Target: a nucleotidyltransferase from Chloroflexota; the sequence shown may be one domain of it.

Target sequence: MERVRERLDEALKALATLDKLVGLPKPTDIERDAAIQRFEYTFEMTWKAAQAYITDQGLLEASSPKNVIRASFKAGLFDEETAEKFMRLVNDRNSTVHTYKEEFAIQLYTRLAGHAALLRLWLVEIQMRIE

Starting binder sequence, a minibinder and the first parent sequence: SLSMKEQLKSYSDEFLEVLFEFYKTKDMNIFDEAFDLLKKKFPGADKNEFHEEISKFLGKWDLHKGNDDKEEFFKAFEEFLNQ

Co-folded model of the target and the binder:
Amino acid sequence: MERVRERLDEALKALATLDKLVGLPKPTDIERDAAIQRFEYTFEMTWKAAQAYITDQGLLEASSPKNVIRASFKAGLFDEETAEKFMRLVNDRNSTVHTYKEEFAIQLYTRLAGHAALLRLWLVEIQMRIE
Amino acid sequence: SLSMKEQLKSYSDEFLEVLFEFYKTKDMNIFDEAFDLLKKKFPGADKNEFHEEISKFLGKWDLHKGNDDKEEFFKAFEEFLNQ
């Protein structure tokens, strides 16, 4: 439980940095690229916090982001539609690792506000359950 | 004009193979190849709409699939288009 709380605090701090850069009407290349990096880091911290929560609850252990999303869905942390949106978020993140194209980065930026909202939903749900 | 889902119903076997390769690699160059195949039949196709529909399909596939089997992937894509 204490480990889950520590990971949640770190993830929420990361999310706050991402929130400062999403939804800008005309981001510079630097702001866009920084937002993508903050998204990648925030995603990492978020799914690791969820993994810690799943383990702490004695639920099926999940060692990949997609498996942690499936476990979270099965545990009732969010509904099917939201779980599908998390899968789209992970696929976006995976594309940043395998292919870097400016066109993709520009389009990804337009989705980052929605992704940030999804990550907040996940963290808040865990936080509410451990309080 | 035809919706993106209706345009996608005219997919070829080549399109399916390229789409599956994109799924496995997450390589946006391969994504662009899949879109170029659609554009051959529908020159006015919108790339953002294409990305949105493919992303919706892959999200559903990723949540519900038990494996990365190609034949199951193709079947799931057909089912998605007919919803």

All structures and outcomes below are computed, and what models predict about binding may differ from what an experiment would show.

## Ser55Asp

The first design changed Ser55, on the binder's fourth helix, to aspartate. In the parent sequence this small polar residue packed against Arg88 of the target. Carrying Ser55Asp, the design was probably a weaker binder than the parent sequence, which was kept.

Asp55 still packed against Arg88, but it also brought a negative charge close to the target's Asp92. Repulsion between the two acids may have outweighed any attraction to the arginine.

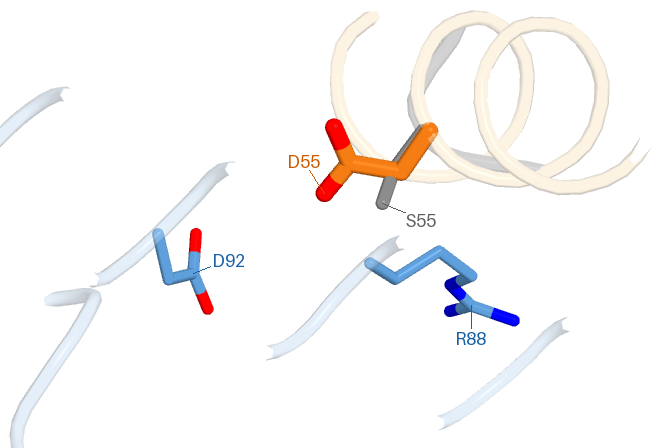
Close-up of Ser55Asp, with the old side chain gray, the new one orange, and target residues Arg88 and Asp92 blue. Throughout, dashed lines are the polar contacts of just the one model drawn; the description keeps to bonds found in a majority of the models.

## Asn29Thr

Asn29 sits on the binder's third helix, where it hydrogen-bonded to Lys101 of the target. The change made it threonine, which is also polar but shorter. With Asn29Thr logged, predicted affinity for the target was maintained, and the parent sequence was not replaced.

The hydrogen bond to Lys101 was gone, and Thr29 made only slight contact with the target's Thr99. Since losing the bond cost nothing noticeable, it probably contributed little to the predicted binding.

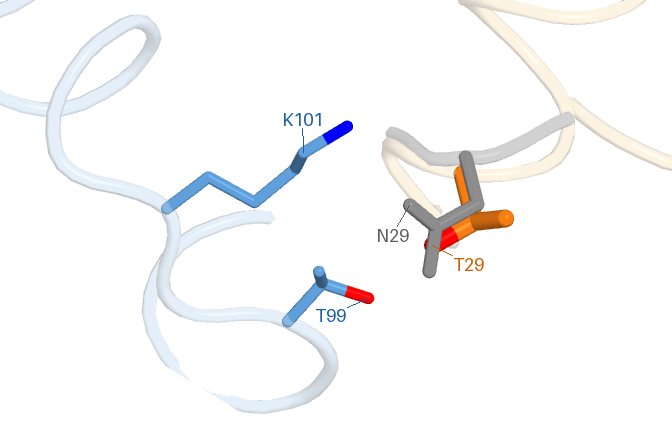
Close-up of Asn29Thr, with target residues Thr99 and Lys101.

## His51Val

His51, on the binder's fourth helix, lay at the edge of the contact area, just reaching the target's Asp92 and Arg111. The change replaced it with valine, which is smaller and nonpolar. Following His51Val, the complex with the target was predicted to be much less stable. The parent sequence stayed as it was.

Val51 touched Gln107 and Arg111 only lightly. Elsewhere, the binder's Lys26 lost its packing on the target's Asn94 and its backbone hydrogen bond to Ser95. A nonpolar side chain may simply be a poor match for such polar and charged surroundings.

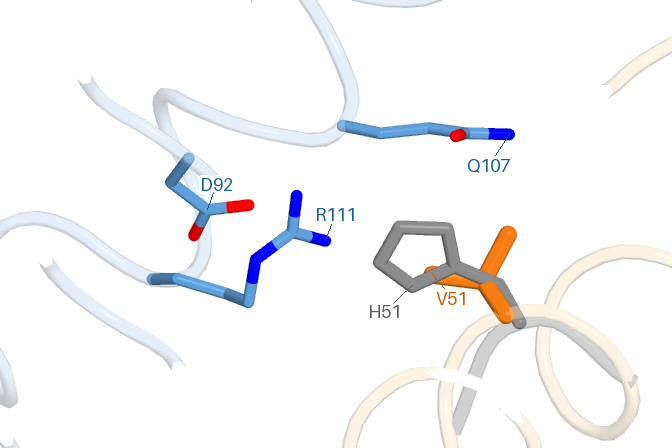
Close-up of His51Val, with target residues Asp92, Gln107 and Arg111.

## Asp62Asn

Asp62, on the fourth helix, was among the best-connected residues of the binder. It formed a salt bridge with the target's Lys66, hydrogen-bonded to Asn91, and packed on Lys66 and Met87, while its backbone hydrogen-bonded to Arg70. The change to asparagine kept the size nearly constant but removed the negative charge. Carrying Asp62Asn, the design was probably a far weaker binder than the parent sequence, which was retained.

The model gave no reliable placement for this variant, so its new contacts cannot be described. The likely reason for the fall is the lost charge, because asparagine cannot form a salt bridge with Lys66.

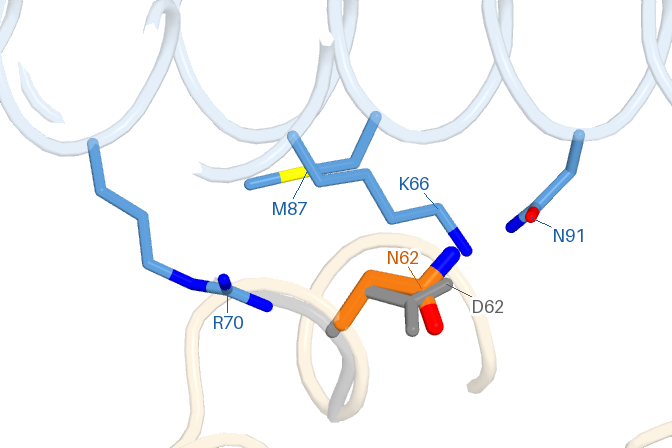
Close-up of Asp62Asn laid onto the earlier design's pose, with target residues Lys66, Arg70, Met87 and Asn91.

## His51Leu

This design returned to His51 and its slight contacts with the target's Asp92 and Arg111, this time changing it to leucine, a larger nonpolar residue than valine. With His51Leu logged, predicted affinity for the target worsened, and the parent sequence was left unchanged.

Leu51 packed on Gln107, as did the neighboring Asn48 of the binder, and the binder's Lys47 gained packing on Glu103. Against this, Lys26 lost its backbone hydrogen bond to Ser95. As with valine, a nonpolar side chain probably suits this polar part of the target poorly, even when it finds something to pack on.

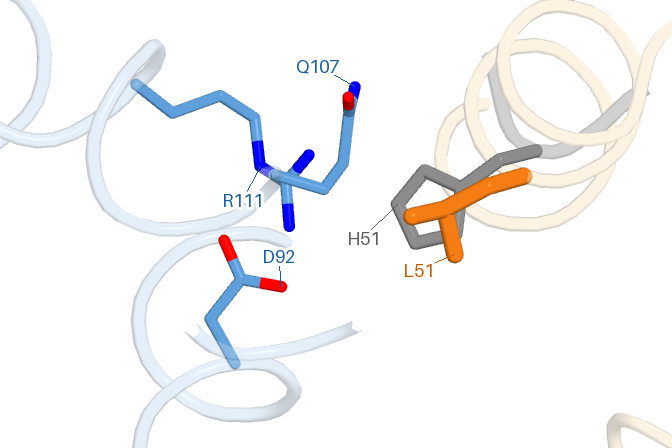
Close-up of His51Leu, with target residues Asp92, Gln107 and Arg111.

## Met28Leu with Leu63Tyr

Two changes were made together. Met28, on the binder's third helix, packed on the target's Ser95, Thr99 and Phe104, with a backbone hydrogen bond to Thr99; it became leucine. Leu63, on the fourth helix, packed on Ala83, Glu84 and Met87; it became tyrosine, which is larger and carries a hydroxyl group. Following both changes, the complex with the target was predicted to be much less stable, and neither was carried forward.

The modelled pose was too uncertain to show what either new residue touched. Because the changes came together, the loss cannot be assigned to one of them.

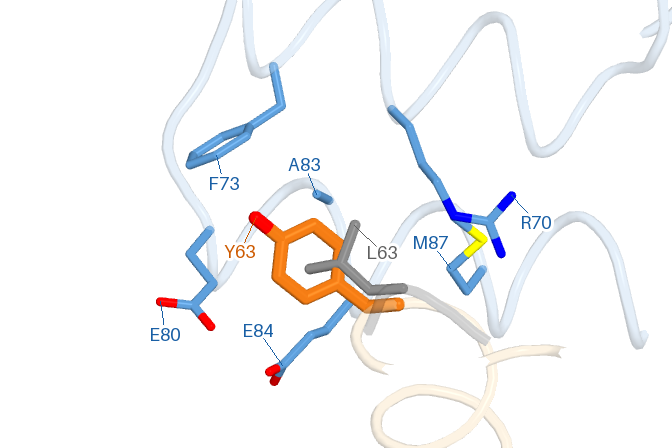
Close-up of Leu63Tyr, with target residues Arg70, Phe73, Glu80, Ala83, Glu84 and Met87.

## His64Tyr

His64, on the fourth helix, both hydrogen-bonded to and packed on Glu80 of the target. Tyrosine, also aromatic and able to hydrogen-bond, took its place. Carrying His64Tyr, the design was probably a weaker binder than the parent sequence, which was kept.

Tyr64 preserved both contacts with Glu80, and the binder's Lys47 gained packing on Glu103. The neighboring Leu63, however, no longer packed on Glu84. The bulkier tyrosine may have disturbed that neighbor, although the contact changes are modest.

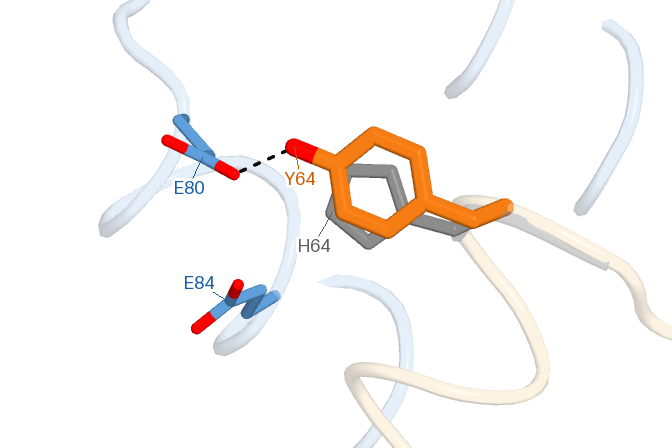
Close-up of His64Tyr, with target residues Glu80 and Glu84.

## Thr25Asn

Thr25, near the end of the binder's second helix, made only marginal contact with His98 of the target. The change made it asparagine, another small polar residue. With Thr25Asn logged, predicted affinity for the target was maintained, and the parent sequence remained in use.

Asn25 made the same marginal contact with His98. Exchanging one small polar side chain for another at the fringe of an interface would be expected to matter little.

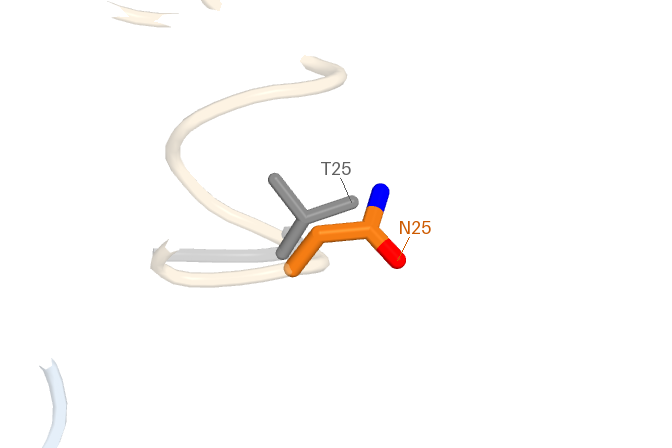
Close-up of Thr25Asn, where no target residue is close enough to be drawn.

## Leu63Ile

Here Leu63 was changed alone, to isoleucine. The two residues have the same atoms and are similarly nonpolar, but they branch at different points. Leu63 packed on the target's Ala83, Glu84 and Met87. Following Leu63Ile, the complex with the target was predicted to be much less stable, so the parent sequence was not altered.

Ile63 packed on the same three residues, so the listed contacts do not explain the fall. It may be that the site is sensitive to the shape of the side chain as well as to its nonpolar character.

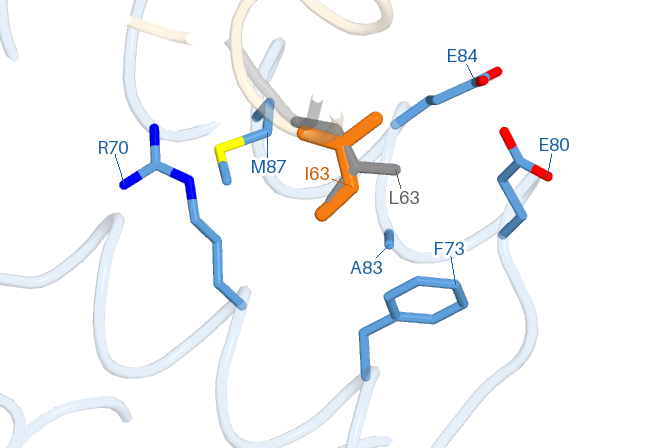
Close-up of Leu63Ile, with target residues Arg70, Phe73, Glu80, Ala83, Glu84 and Met87.

## Asp62Glu

Asp62, with its salt bridge to the target's Lys66, hydrogen bond to Asn91 and backbone hydrogen bond to Arg70, was next changed to glutamate, which keeps the negative charge on a longer side chain. Carrying Asp62Glu, the design was probably no different a binder from the parent sequence, which was retained.

Glu62 kept the salt bridge, the packing on Lys66 and Met87, and the backbone hydrogen bond to Arg70. Only the hydrogen bond to Asn91 disappeared. Set beside the large predicted loss with asparagine, this suggests that the charge matters more here than the exact length.

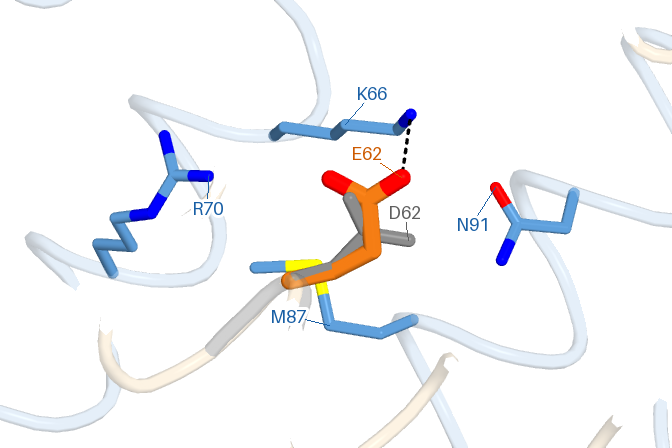
Close-up of Asp62Glu, with target residues Lys66, Arg70, Met87 and Asn91.

## Asp32Glu with Lys56Leu

Asp32, on the third helix, formed a salt bridge with the target's Lys101 while lying close to the like-charged Glu103. Lys56, on the fourth helix, only grazed Arg88. The first became glutamate and the second leucine. With both changes logged, predicted affinity for the target worsened greatly, and both were set aside.

Glu32 reproduced the contacts of Asp32, including the unfavorable closeness to Glu103. Leu56 had no lasting contact with the target. Neither observation accounts for so large a fall, and the pair does not show which change was responsible.

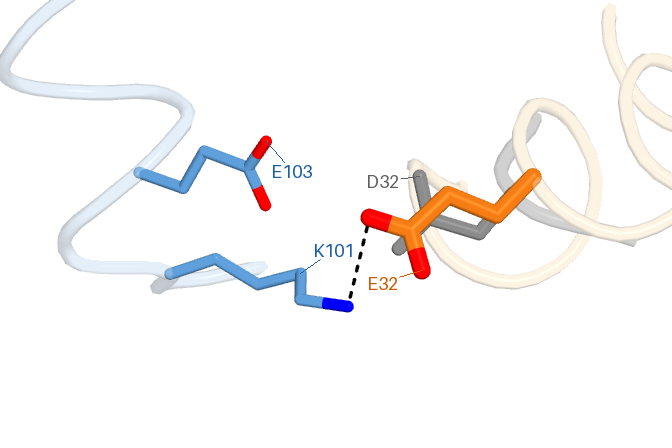
Close-up of Asp32Glu, with target residues Lys101 and Glu103.

## Leu63Trp

Leu63, packed on the target's Ala83, Glu84 and Met87, was now changed to tryptophan, the largest of the natural side chains. Following Leu63Trp, the complex with the target was predicted to be much less stable. The parent sequence stayed in place.

Yet Trp63 touched more of the target than leucine had: it packed on Arg70, Phe73, Glu80, Ala83, Glu84 and Met87, and hydrogen-bonded to Glu80, with a backbone hydrogen bond to Arg70. Meanwhile the binder's Lys26 lost its packing on Asn94 and its backbone hydrogen bond to Ser95. The side chain was probably too large for the site, a reminder that more contacts need not mean better binding.

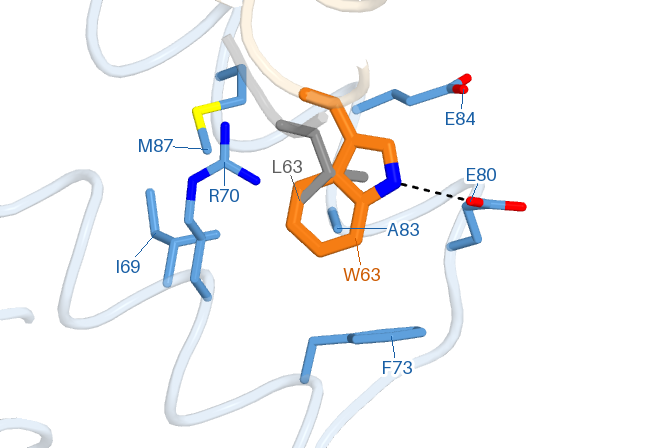
Close-up of Leu63Trp, with target residues Ile69, Arg70, Phe73, Glu80, Ala83, Glu84 and Met87.

## Glu52Asp with Leu58Ile

Both changes lay on the fourth helix. Glu52 formed a salt bridge with Arg88 of the target and became aspartate, one carbon shorter. Leu58, which made slight contact with Asn91, became isoleucine. Carrying Glu52Asp and Leu58Ile, the design was probably a stronger binder than the parent sequence. It became the new parent, and both changes were carried forward.

Asp52 kept the salt bridge with Arg88, and Ile58 kept its slight contact with Asn91. The contacts therefore do not explain the gain, and the credit cannot be divided between the two.

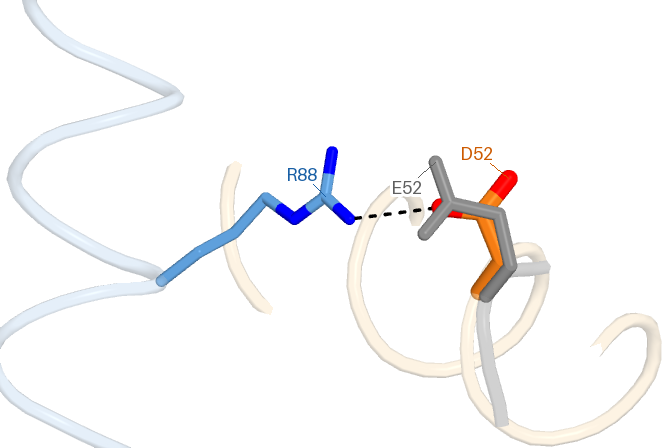
Close-up of Glu52Asp, with target residue Arg88.

## His51Leu with Lys60Leu

His51Leu was tried again, now in the new parent and alongside a second change. Lys60, on the fourth helix, packed on the target's Glu84 and formed a salt bridge with it; leucine removed its positive charge. With both changes logged, predicted affinity for the target worsened greatly, and neither was kept.

Leu60 packed on Glu80 and Glu84 but could not form a salt bridge, while Leu51 made no lasting contact. The binder's Lys26 and Asp27 also lost contacts with Asn94, Ser95 and Thr99. A nonpolar residue facing two acids is a plausible source of weakness, though the shares of the two changes remain unknown.

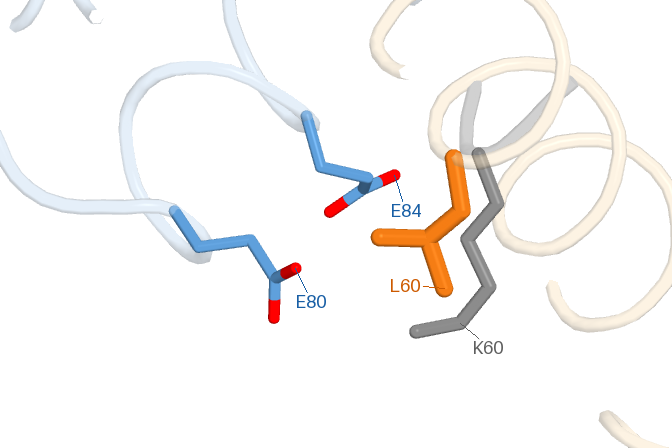
Close-up of Lys60Leu, with target residues Glu80 and Glu84.

## Leu63Gln with His64Met

In the current parent, Leu63 packed on the target's Ala83 and Met87, and His64 hydrogen-bonded to and packed on Glu80. The changes made Leu63 polar, as glutamine, and His64 nonpolar, as methionine. Following both, the complex with the target was predicted to be much less stable, and the parent sequence was kept.

No dependable pose emerged, so the new contacts are unknown. The pair exchanged polar for nonpolar character at adjacent positions, which may have mismatched both, but their effects cannot be separated.

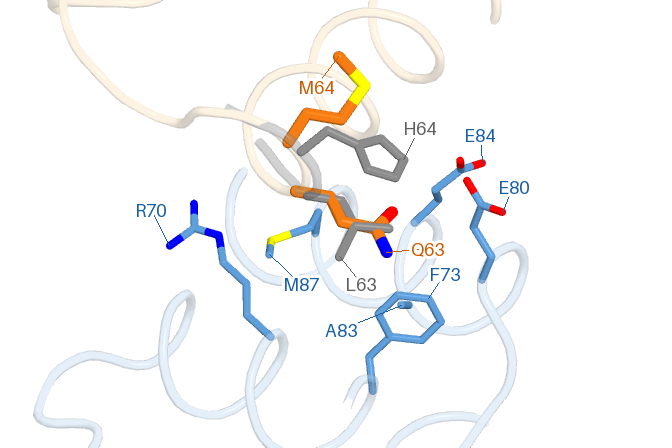
Close-up of Leu63Gln and His64Met laid onto the earlier design's pose, with target residues Arg70, Phe73, Glu80, Ala83, Glu84 and Met87.

## Leu63Glu

Leu63, still packed on the target's Ala83 and Met87, was changed alone to glutamate, which is negatively charged. Carrying Leu63Glu, the design was probably a far weaker binder than the parent sequence, which went forward unchanged.

The model again failed to place the variant with confidence. A charged side chain is likely to be costly against the nonpolar Ala83 and Met87.

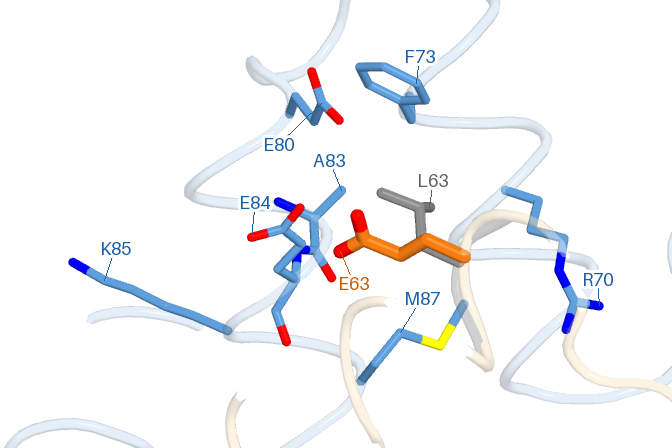
Close-up of Leu63Glu laid onto the earlier design's pose, with target residues Arg70, Phe73, Glu80, Ala83, Glu84, Lys85 and Met87.

## Tyr23Arg

Tyr23, on the binder's second helix, had no lasting contact with the target. The change replaced this aromatic residue with positively charged arginine. With Tyr23Arg logged, predicted affinity for the target improved, and the change was carried into a new parent sequence.

Arg23 had no lasting contact either. Nearby, Lys26 lost its packing on the target's His98, and Met28 lost its packing on and backbone hydrogen bond to Thr99. Nothing in these contacts explains the gain.

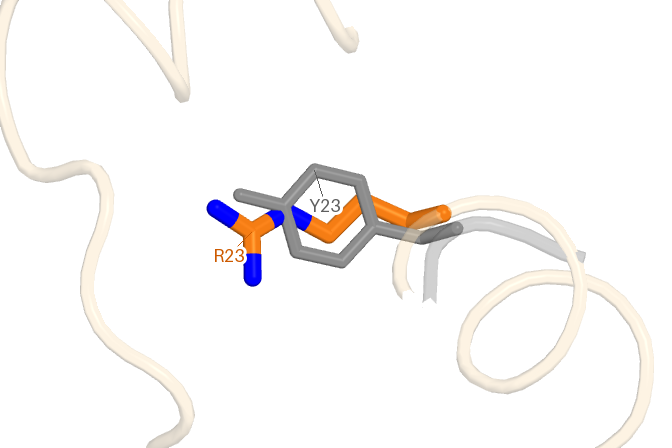
Close-up of Tyr23Arg, where no target residue is close enough to be drawn.

## Lys26Met

Lys26, in the loop before the third helix, packed on the target's Asn91, Asn94 and Ser95, with a backbone hydrogen bond to Ser95. Methionine is of similar length but uncharged. Following Lys26Met, the complex with the target was predicted to be more stable, and this design became the parent sequence.

Met26 kept every one of those contacts, including the hydrogen bond, which its backbone supplies. An uncharged side chain may suit these uncharged neighbors better than a lysine with no acidic partner among its contacts.

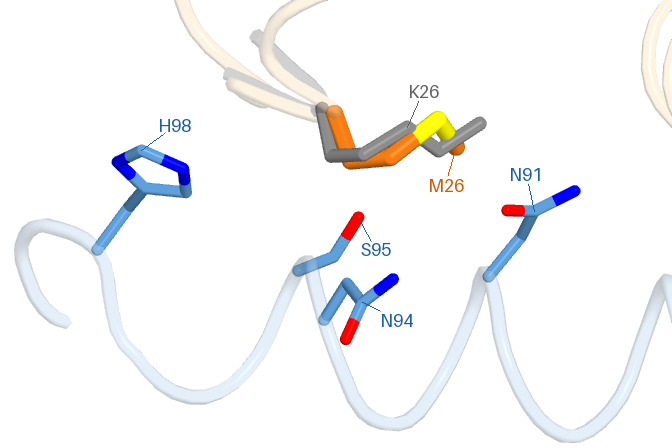
Close-up of Lys26Met, with target residues Asn91, Asn94, Ser95 and His98.

## Asp27Glu

Asp27, in the same loop, packed on His98 of the target. The change to glutamate lengthened the side chain and kept its negative charge. Carrying Asp27Glu, the design was probably no different a binder from the parent sequence, which was kept.

Glu27 packed on His98 as before. With charge and contact both preserved, little difference would be expected.

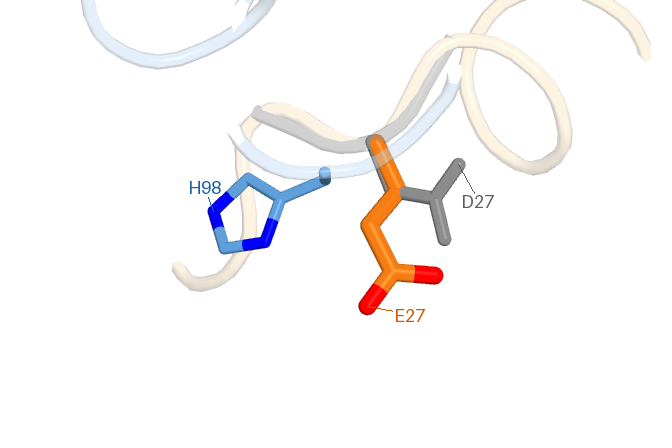
Close-up of Asp27Glu, with target residue His98.

## What this target wants from a binder

The best design was therefore the one carrying Tyr23Arg, Lys26Met, Glu52Asp and Leu58Ile, predicted to bind far better than the starting design.

Final binder sequence: SLSMKEQLKSYSDEFLEVLFEFRKTMDMNIFDEAFDLLKKKFPGADKNEFHDEISKFIGKWDLHKGNDDKEEFFKAFEEFLNQ

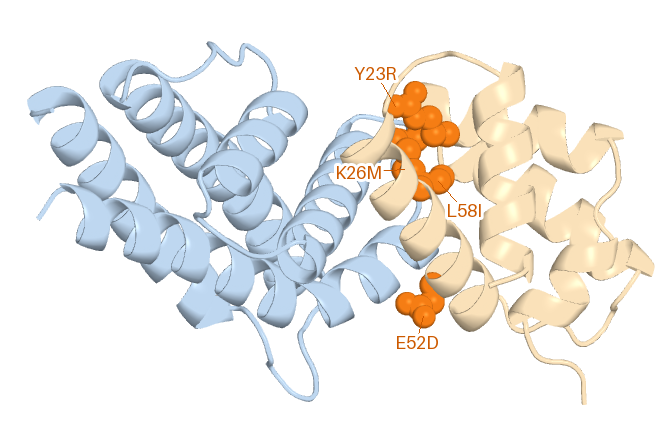
The whole final complex, with the target pale blue, the binder pale orange, and the side chains that differ from the start shown as orange spheres.

The predictions favor a binder whose fourth helix places leucine at position 63, against the target's Ala83 and Met87. Isoleucine, tryptophan and glutamate each brought a large predicted loss when tried alone there, so similar size, added contact or added charge was no substitute.

Position 62 needs a negative charge to pair with the target's Lys66: aspartate and glutamate served about equally, asparagine far worse. At position 52, an acid facing Arg88 is favored, and aspartate was present in a better design, though Leu58Ile came with it. Lysine at position 60 suits Glu84, but its replacement was tested only alongside another change. Histidine at 64 was preferred to tyrosine against Glu80.

In the loop, methionine at position 26 is favored beside Asn91, Asn94 and Ser95. Arginine at 23 also helped, for reasons the contacts do not show. Positions 25, 27 and 29 tolerated the similar polar or charged residues tried.

What the predictions advise against is a nonpolar residue at position 51, near Asp92, Gln107 and Arg111, and an added acid at position 55, close to Asp92. They also caution against judging a change by its contacts alone, since some of the largest predicted shifts left those contacts almost untouched.